Side-chain swaps in a minibinder against a SnoaL-like domain-containing protein

The target was a SnoaL-like domain-containing protein with this sequence: MTTTATPLSVVVDYVNAVAEGDLDTIVAAFAEDATWAYPGDLPLSRVWRGRDAIINDFLGGAGALFAPGGTPQVALVNAFASGEQVLAEWTSTGITVNGHQYDNRCAGIFTVRDGKIVSVREYADTQHVERTLFG

The starting binder was a 67-residue minibinder: MKYIIVKIRFKYKDKYFFLYFLFKKDGSEEELKKAVKEAIKNFLKFFFDDDDEEVLEGFEVEIVKED

Structure prediction before any mutation:
């Protein structure tokens, strides 16, 4: 029973897969019962439970709030690990359906077990989110 | 890859939205139609706190294929 995946590599590969649109890697990264907690007091500010909900309802739904051709460009800024936990920083830029420039700096605390992401707590500028995606 | 990418185009409150979701490759056409309607309803519920079903009368569906 062998794995070469570290918690750090799992998260770095995930963020880069989002940046590249690598759906196979994105789907494979999450445990089936994974959770993603989005910060703030916005419509997307909830705990998204389960891999399918994270991908289709959270990521897919948030993506629908961007204009065609304005879908967010994601770039990893930094990441570091302590045990099962990885903190990652990334940027996200795009054009919203409301015509606003979205430009956010995000962080997430990922918990990784058995090579899969089991939970994420995200932090971001939610005032910016409100003004660009919902304003 | 065991999934297809489904693209839904629909109009809500005078704006067009493009919603993408992953659907099982071996699903029936009937299951796909149900999944599409559920995806739109979930999107409106989660992001707009709205259960307006009139949107379900005018959407367009495309299977997105990657070359």
């Amino acid at each position: 029973m062998t794995t070469t995946a570290t918690p750090l590599s799992v998260v770095v590969d995930y963020v880069n897969a989002v940046a590249e649109g690598d759906l196979d890697t994105i789907v494979a990264a999450f445990a089936e019962d994974a959770t993603w907690a989005y910060p703030g007091d916005l419509p997307l500010s909830r705990v998204w439970r389960g891999r399918d909900a994270i991908i289709n309802d959270f990521l897919g739904g948030a993506g629908a709030l961007f204009a065609p051709g304005g879908t967010p460009q994601v770039a990893l800024v930094n990441a570091f690990a302590s045990g099962e936990q990885v903190l990652a920083e990334w940027t996200s830029t795009g054009i919203t359906v409301n015509g606003h420039q979205y430009d956010n700096r995000c962080a997430g605390i990922f918990t990784v077990r058995d090579g899969k992401i089991v939970s994420v707590r995200e932090y971001a500028d939610t005032q910016h989110v409100e003004r660009t995606l919902f304003g | 890859m065991k999934y297809i990418i489904v693209k839904i185009r629909f109009k809500y409150k005078d704006k067009y939205f493009f919603l993408y979701f992953l659907f099982k490759k071996d699903g029936s056409e009937e299951e796909l139609k149900k999944a599409v309607k559920e995806a739109i309803k979930n999107f409106l519920k989660f992001f707009f706190d709205d259960d307006d079903e009139e949107v379900l009368e005018g959407f367009e569906v495309e299977i997105v294929k990657e070359d």

The site centered on a helical stretch of the target from I55 to L65, where small G60, G61 and A64 left room for binder side chains. Target L44, R46, W48 and F134 adjoined it, with further patches at L23, D24 and V27 and at loop residues P68, V97 and N98. The binder met this surface with its strands and with a helix bearing F43, F46, F47 and F48.

All structures and binding changes here came from computational modelling, and none was measured. Each variant was made from the running best, initially the starting binder, and compared with it.

The first variant swapped F to A at position 23, F to N at position 46 and D to S at position 67. In a word, the prediction was better. On the binder's helix, F46 had rested against target R46, W48 and D57, whereas N46 kept the W48 contact and hydrogen-bonded to R46. Binder positions 23 and 67 had no lasting contact before or after, but binder Y3 gained a hydrogen bond to target D24. An amide plausibly suited its arginine neighbor, though no swap was isolated. All three were carried forward.

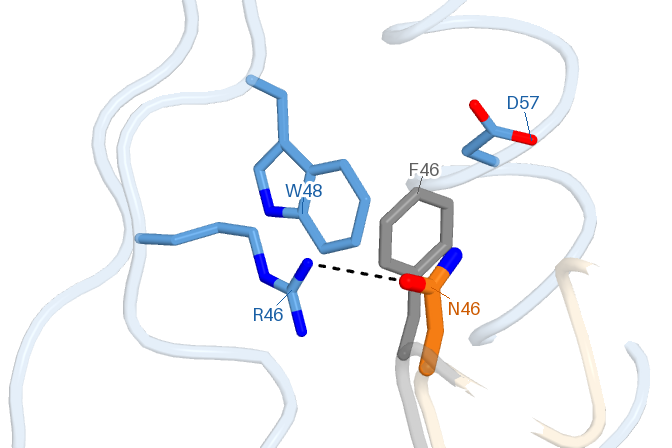
F to N at position 46, with the old side chain gray, the new one orange and target R46, W48 and D57 blue. Only one of the repeated predictions is pictured each time, with dashes for its possible hydrogen bonds; the description keeps to bonds found in a majority of the models.

Swapping F to Y at position 43 sharply reduced predicted binding in this binder. Its F43 had lain against target G61, A64 and L65, and the variant could not be placed reliably on the target. Tyrosine adds only a hydroxyl, so this close, nonpolar contact probably offered that group neither room nor a partner.

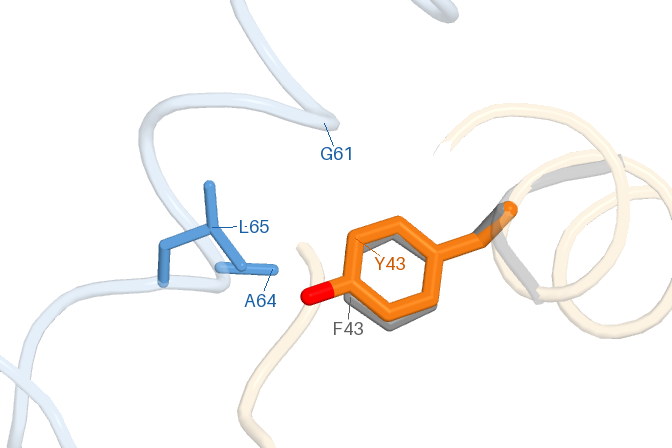
F to Y at position 43, beside target G61, A64 and L65.

When F to V at position 43, F to W at position 47 and K to R at position 65 were introduced, the modelled complex was far weaker. Binder F47 had nestled among target L44, W48, G61, L65 and F134, and binder K65 had formed a salt bridge with target D24. No dependable pose emerged. Shrinking one helix side chain while enlarging another may have spoiled the fit, although the effects could not be separated.

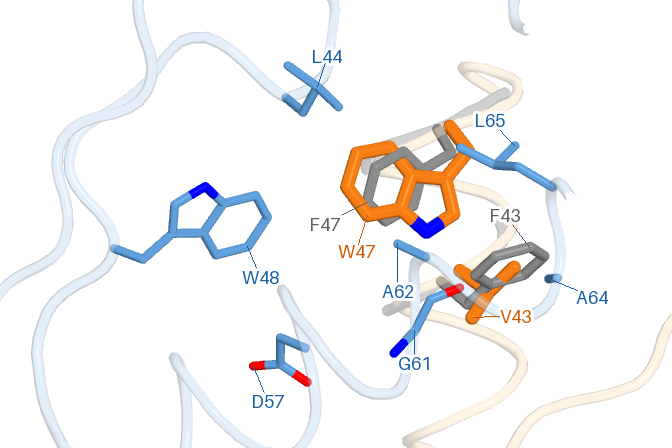
F to W at position 47 and F to V at position 43, among target L44, W48, G61, A64 and L65.

With F to H at position 47 alone, predicted binding was severely impaired. The variant's position on the target was uncertain, so its contacts could not be read. Histidine retains a flat ring but is smaller and more polar, and burying its nitrogens among the target's leucines and aromatic rings would likely be costly.

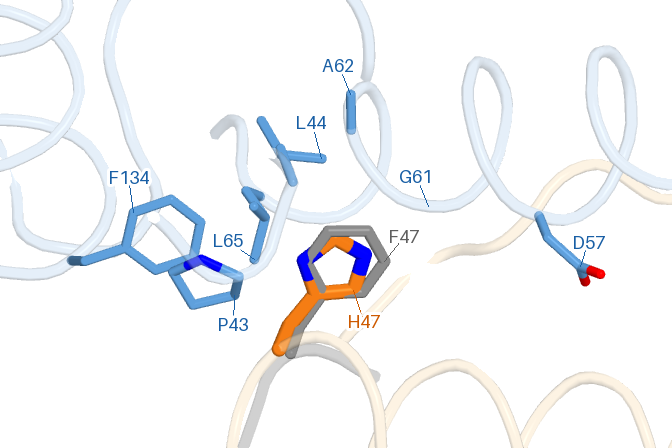
F to H at position 47, among target L44, G61, L65 and F134.

The variant with F to T at position 17, F to A at position 43 and F to S at position 47 was predicted to bind far worse. It removed the binder ring that touched target V97 and both rings that covered target G61 and L65, and no convincing complex was found. The loss of so much nonpolar surface was the likely cause.

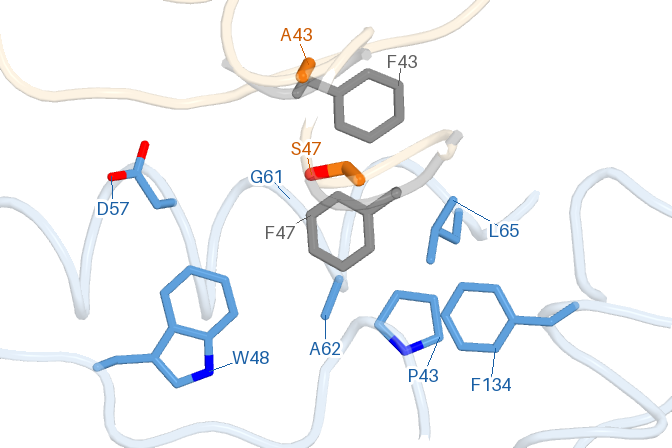
F to S at position 47 and F to A at position 43, laid onto the earlier pose near target W48, G61, L65 and F134.

Against the running best, Y to T at position 3 was predicted to give a poorer binder. From the binder's first strand, Y3 had leaned on target V27 and hydrogen-bonded to target D24, while T3 made no consistent contact. Threonine also carries a hydroxyl, but it was presumably too short to span the gap.

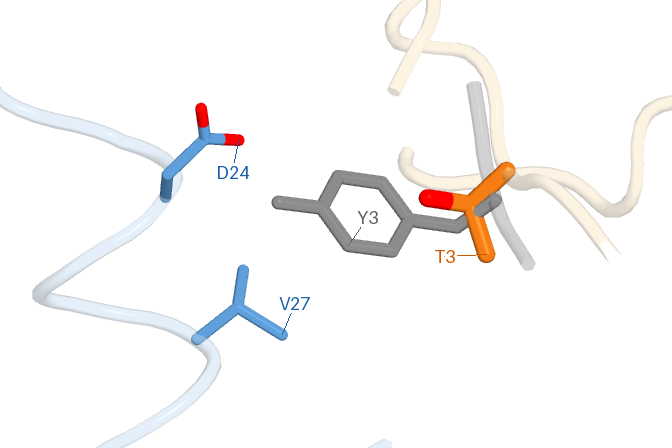
Y to T at position 3, opposite target D24 and V27.

For K to Q at position 7, K to I at position 15 and N to F at position 46, the one-word prediction was neutral. Binder position 7 stayed off the interface, I15 traded a hydrogen bond to target N98 for packing against V97, and F46 returned to target R46, W48 and D57. Gains and losses may have cancelled, or the asparagine may have mattered little. The running best was retained.

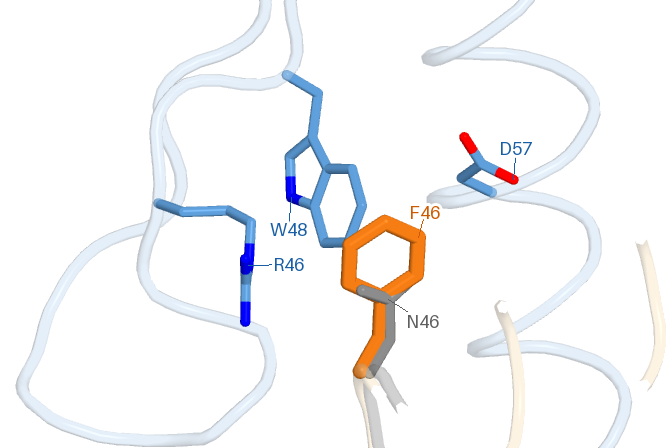
N to F at position 46, beside target R46, W48 and D57.

In this binder, F to L at position 48 reduced computed binding. The binder's F48 had pressed against target L65, which L48 only grazed. Although binder F47 picked up a contact with target A62, the smaller leucine apparently lacked the reach to replace the ring.

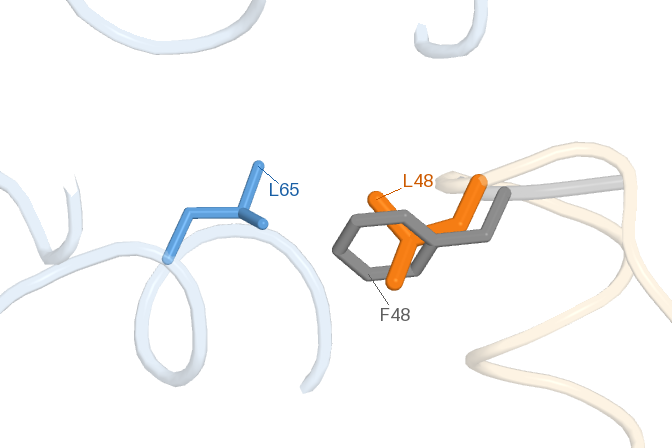
F to L at position 48, next to target L65.

When K to E at position 15 was introduced, the predicted complex was weaker. Binder K15, on the second strand, had hydrogen-bonded to target N98, whereas E15 merely brushed target V97. Glutamate is shorter, oppositely charged and normally unable to donate a hydrogen bond, any of which could explain the lost link.

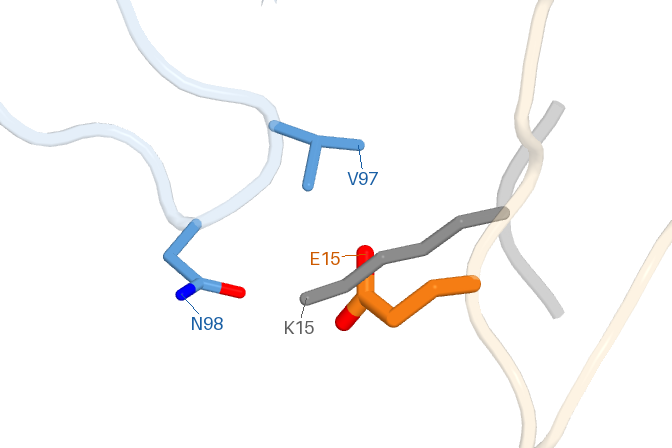
K to E at position 15, near target V97 and N98.

With L to D at position 22, modelled binding was greatly impaired. Binder L22 had packed against target V27 and I55 while making a backbone hydrogen bond to N56. D22 kept that bond, added another to N56 and formed a salt bridge with target R51. However, it gave up the packing and sat near the like charge of target D52, and binder Y3 lost its bond to target D24. The new polar contacts apparently could not repay those costs.

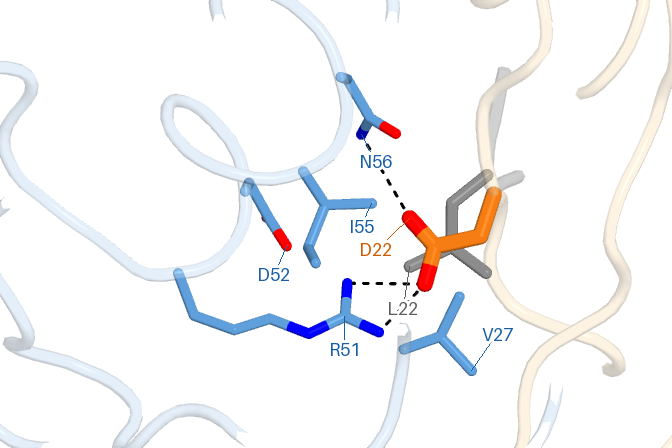
L to D at position 22, among target V27, R51, D52, I55 and N56.

The variant with Y to Q at position 3, N to Q at position 46 and K to R at position 65 was expected to bind much worse. Binder Q46 preserved the contacts with target R46 and W48 and added a hydrogen bond to the backbone of P43. But binder Q3 only skimmed target V27, and binder R65 scarcely reached target D24. Losing both the hydrogen bond and the salt bridge to D24 may have outweighed the gain.

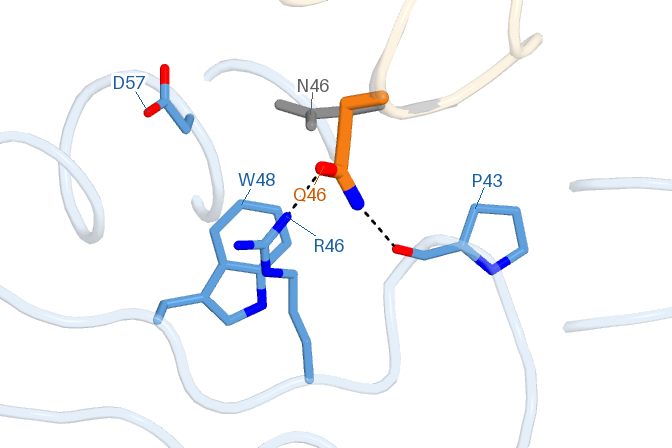
N to Q at position 46, with target P43, R46, W48 and D57.

Against the running best, Y to L at position 3, K to N at position 15 and L to R at position 19 were predicted to leave a far poorer binder. The original residues had hydrogen-bonded to target D24 and N98 and, in the case of binder L19, covered target G60 and A64. A bulky, charged arginine may have fitted that patch badly, but without a trustworthy pose the cause remained open.

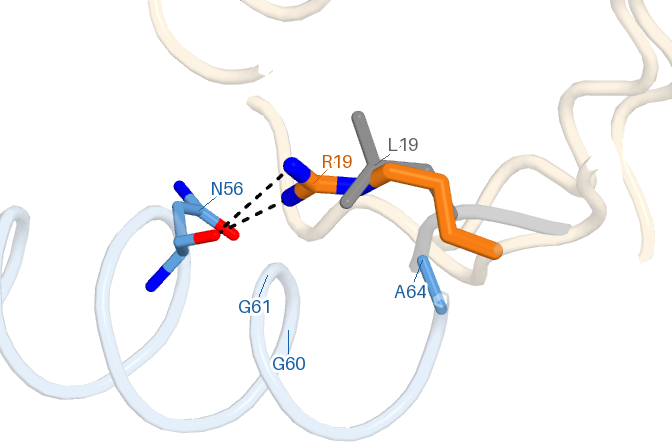
L to R at position 19, facing target N56, G60, G61 and A64.

Summed up in a word, the prediction for F to W at position 48 was worse. The binder's new tryptophan still lay against target L65, but neighboring binder F47 lost contact with the target's W48. Taken with the leucine result, this suggested a preferred size, large enough to reach L65 yet small enough to leave F47 undisturbed.

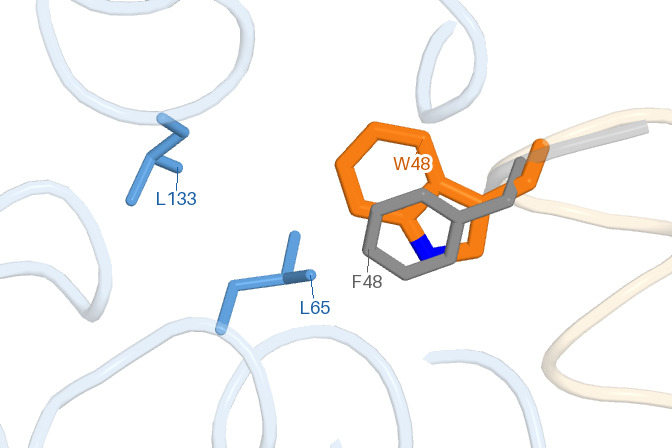
F to W at position 48, near target L65 and L133.

In this binder, Y to M at position 20 hardly altered predicted binding. Binder Y20 had been at the fringe of target N56 and G60. M20 reached target L23, but binder L19 and L22 lost touch with target G60 and V27, respectively. The exchange seemed roughly even and was not kept.

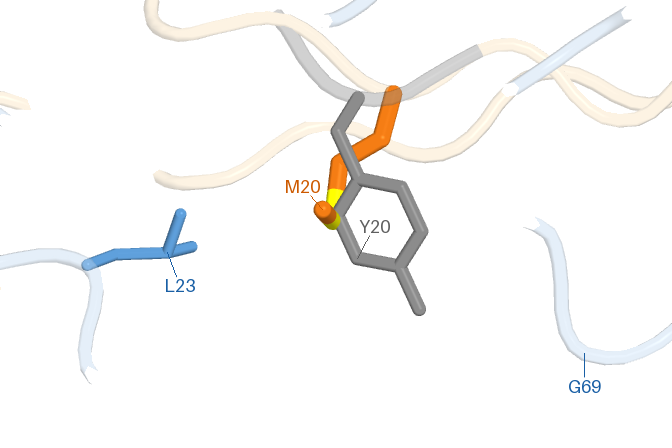
Y to M at position 20, with target L23 and G69.

When L to Y at position 22 was introduced, the modelled complex was about as tight as before. Binder Y22 retained the packing against target V27 and the backbone bond to N56, though not the I55 contact. Unlike aspartate, its ring probably supplied enough nonpolar surface. Leucine stayed in the running best.

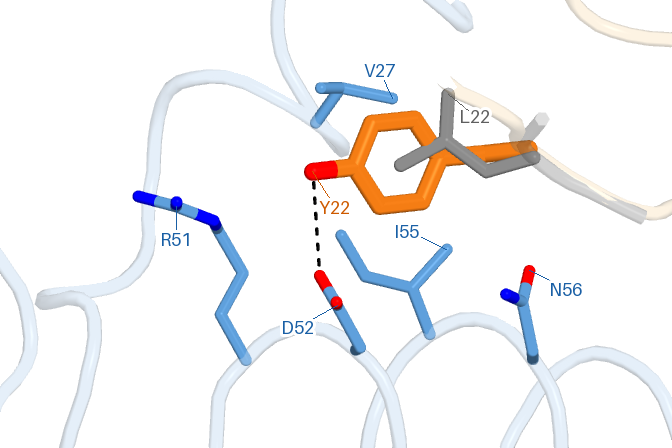
L to Y at position 22, beside target V27, I55 and N56.

With F to A at position 17, F to W at position 18 and F to M at position 47, computed binding was heavily impaired. Binder A17 no longer reached target V97, while binder W18 settled against target P68. Binder M47 kept most of phenylalanine's partners but missed target W48. A flexible chain may have filled that pocket less well than a ring, although the other swaps could also have contributed.

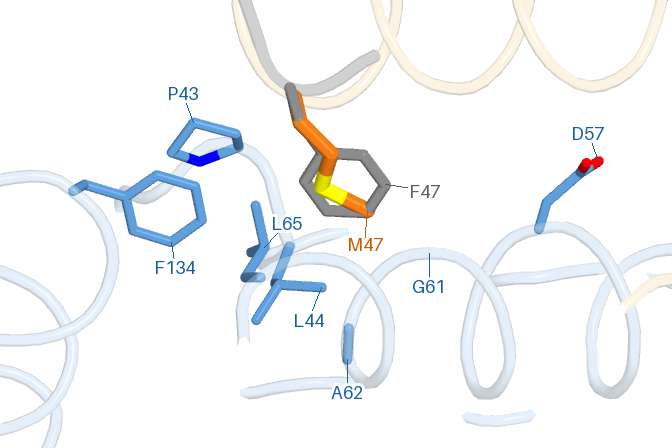
F to M at position 47, among target L44, G61, L65 and F134.

The variant with Y to F at position 3, L to A at position 22 and F to E at position 43 was predicted to bind far worse. It yielded no reliable pose, leaving only the old contacts as a guide. The swaps removed the hydroxyl available to target D24, trimmed the side chain against target V27 and I55, and put a charge where a ring had met target A64 and L65. Each was a plausible cost.

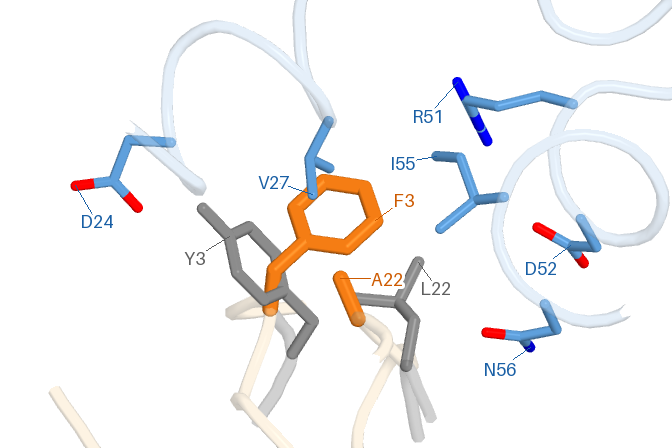
L to A at position 22 and Y to F at position 3, laid onto the earlier pose near target D24, V27, I55 and N56.

Against the running best, I to Y at position 5 was predicted to make a better binder. Both side chains packed against target L23, but with tyrosine present, binder Y3 and L22 also reached that leucine. The broader ring seemed to help its neighbors close around a nonpolar spot. This variant became the running best.

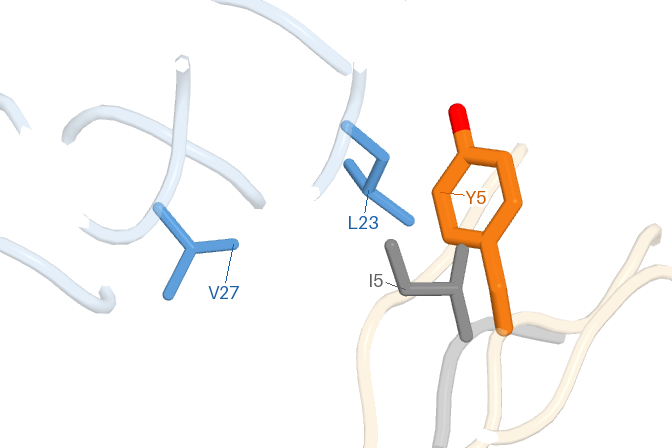
I to Y at position 5, opposite target L23 and V27.

For Y to L at position 5, L to K at position 19 and Y to N at position 20, the prediction in a word was worse. Binder L5 still met target L23, and binder N20 remained marginal. Binder K19 kept the packing on target G60 and A64 and added a hydrogen bond to the backbone of N56. Yet binder L22 lost target L23 and V27, and binder K65 lost its salt bridge to target D24. Loosening of that patch was a likely cause, though no single swap could be blamed.

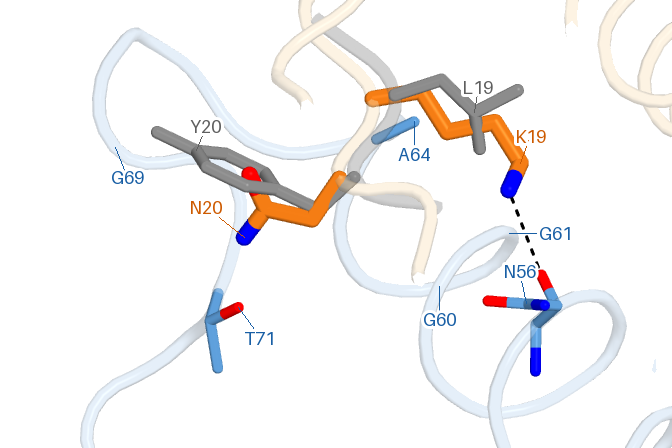
L to K at position 19 and Y to N at position 20, near target N56, G60, A64 and T71.

The best design overall carried I to Y at position 5, F to A at position 23, F to N at position 46 and D to S at position 67. It was predicted to bind far better than the start, with a confidently modelled interface, and had this sequence: MKYIYVKIRFKYKDKYFFLYFLAKKDGSEEELKKAVKEAIKNFLKNFFDDDDEEVLEGFEVEIVKES

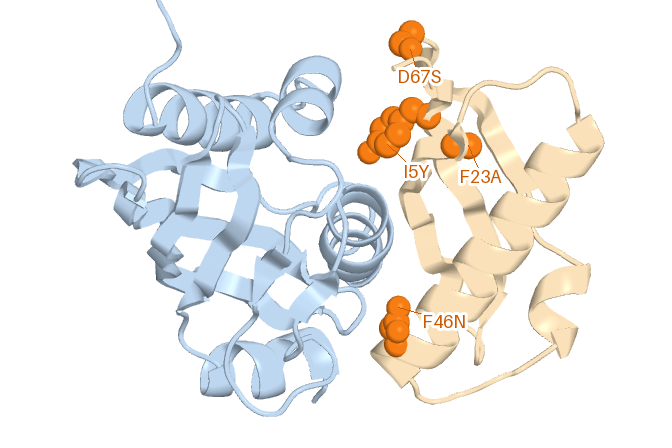
The whole final complex, with the target pale blue, the binder pale orange and the side chains that differ from the start as orange spheres.

The predictions favored phenylalanines at binder positions 43, 47 and 48, gathered around target L65, with F47 also reaching target L44, W48 and F134. A second cluster, around target L23 and V27, favored tyrosines at binder positions 3 and 5 and a sizeable, largely nonpolar residue at 22, either leucine or tyrosine. Binder F17 and L19 added packing, but neither was tested alone.

Around these clusters, the favored design linked binder K15 to target N98, binder Y3 and K65 to target D24, and binder N46 to target R46, although position 46, like position 20, appeared to allow alternatives. The predictions argued against more polar rings at binder positions 43 and 47, a smaller or larger residue at 48, a short one at 3, and negative charge at 15 or 22. Extra hydrogen bonds did not rescue variants that gave up established packing.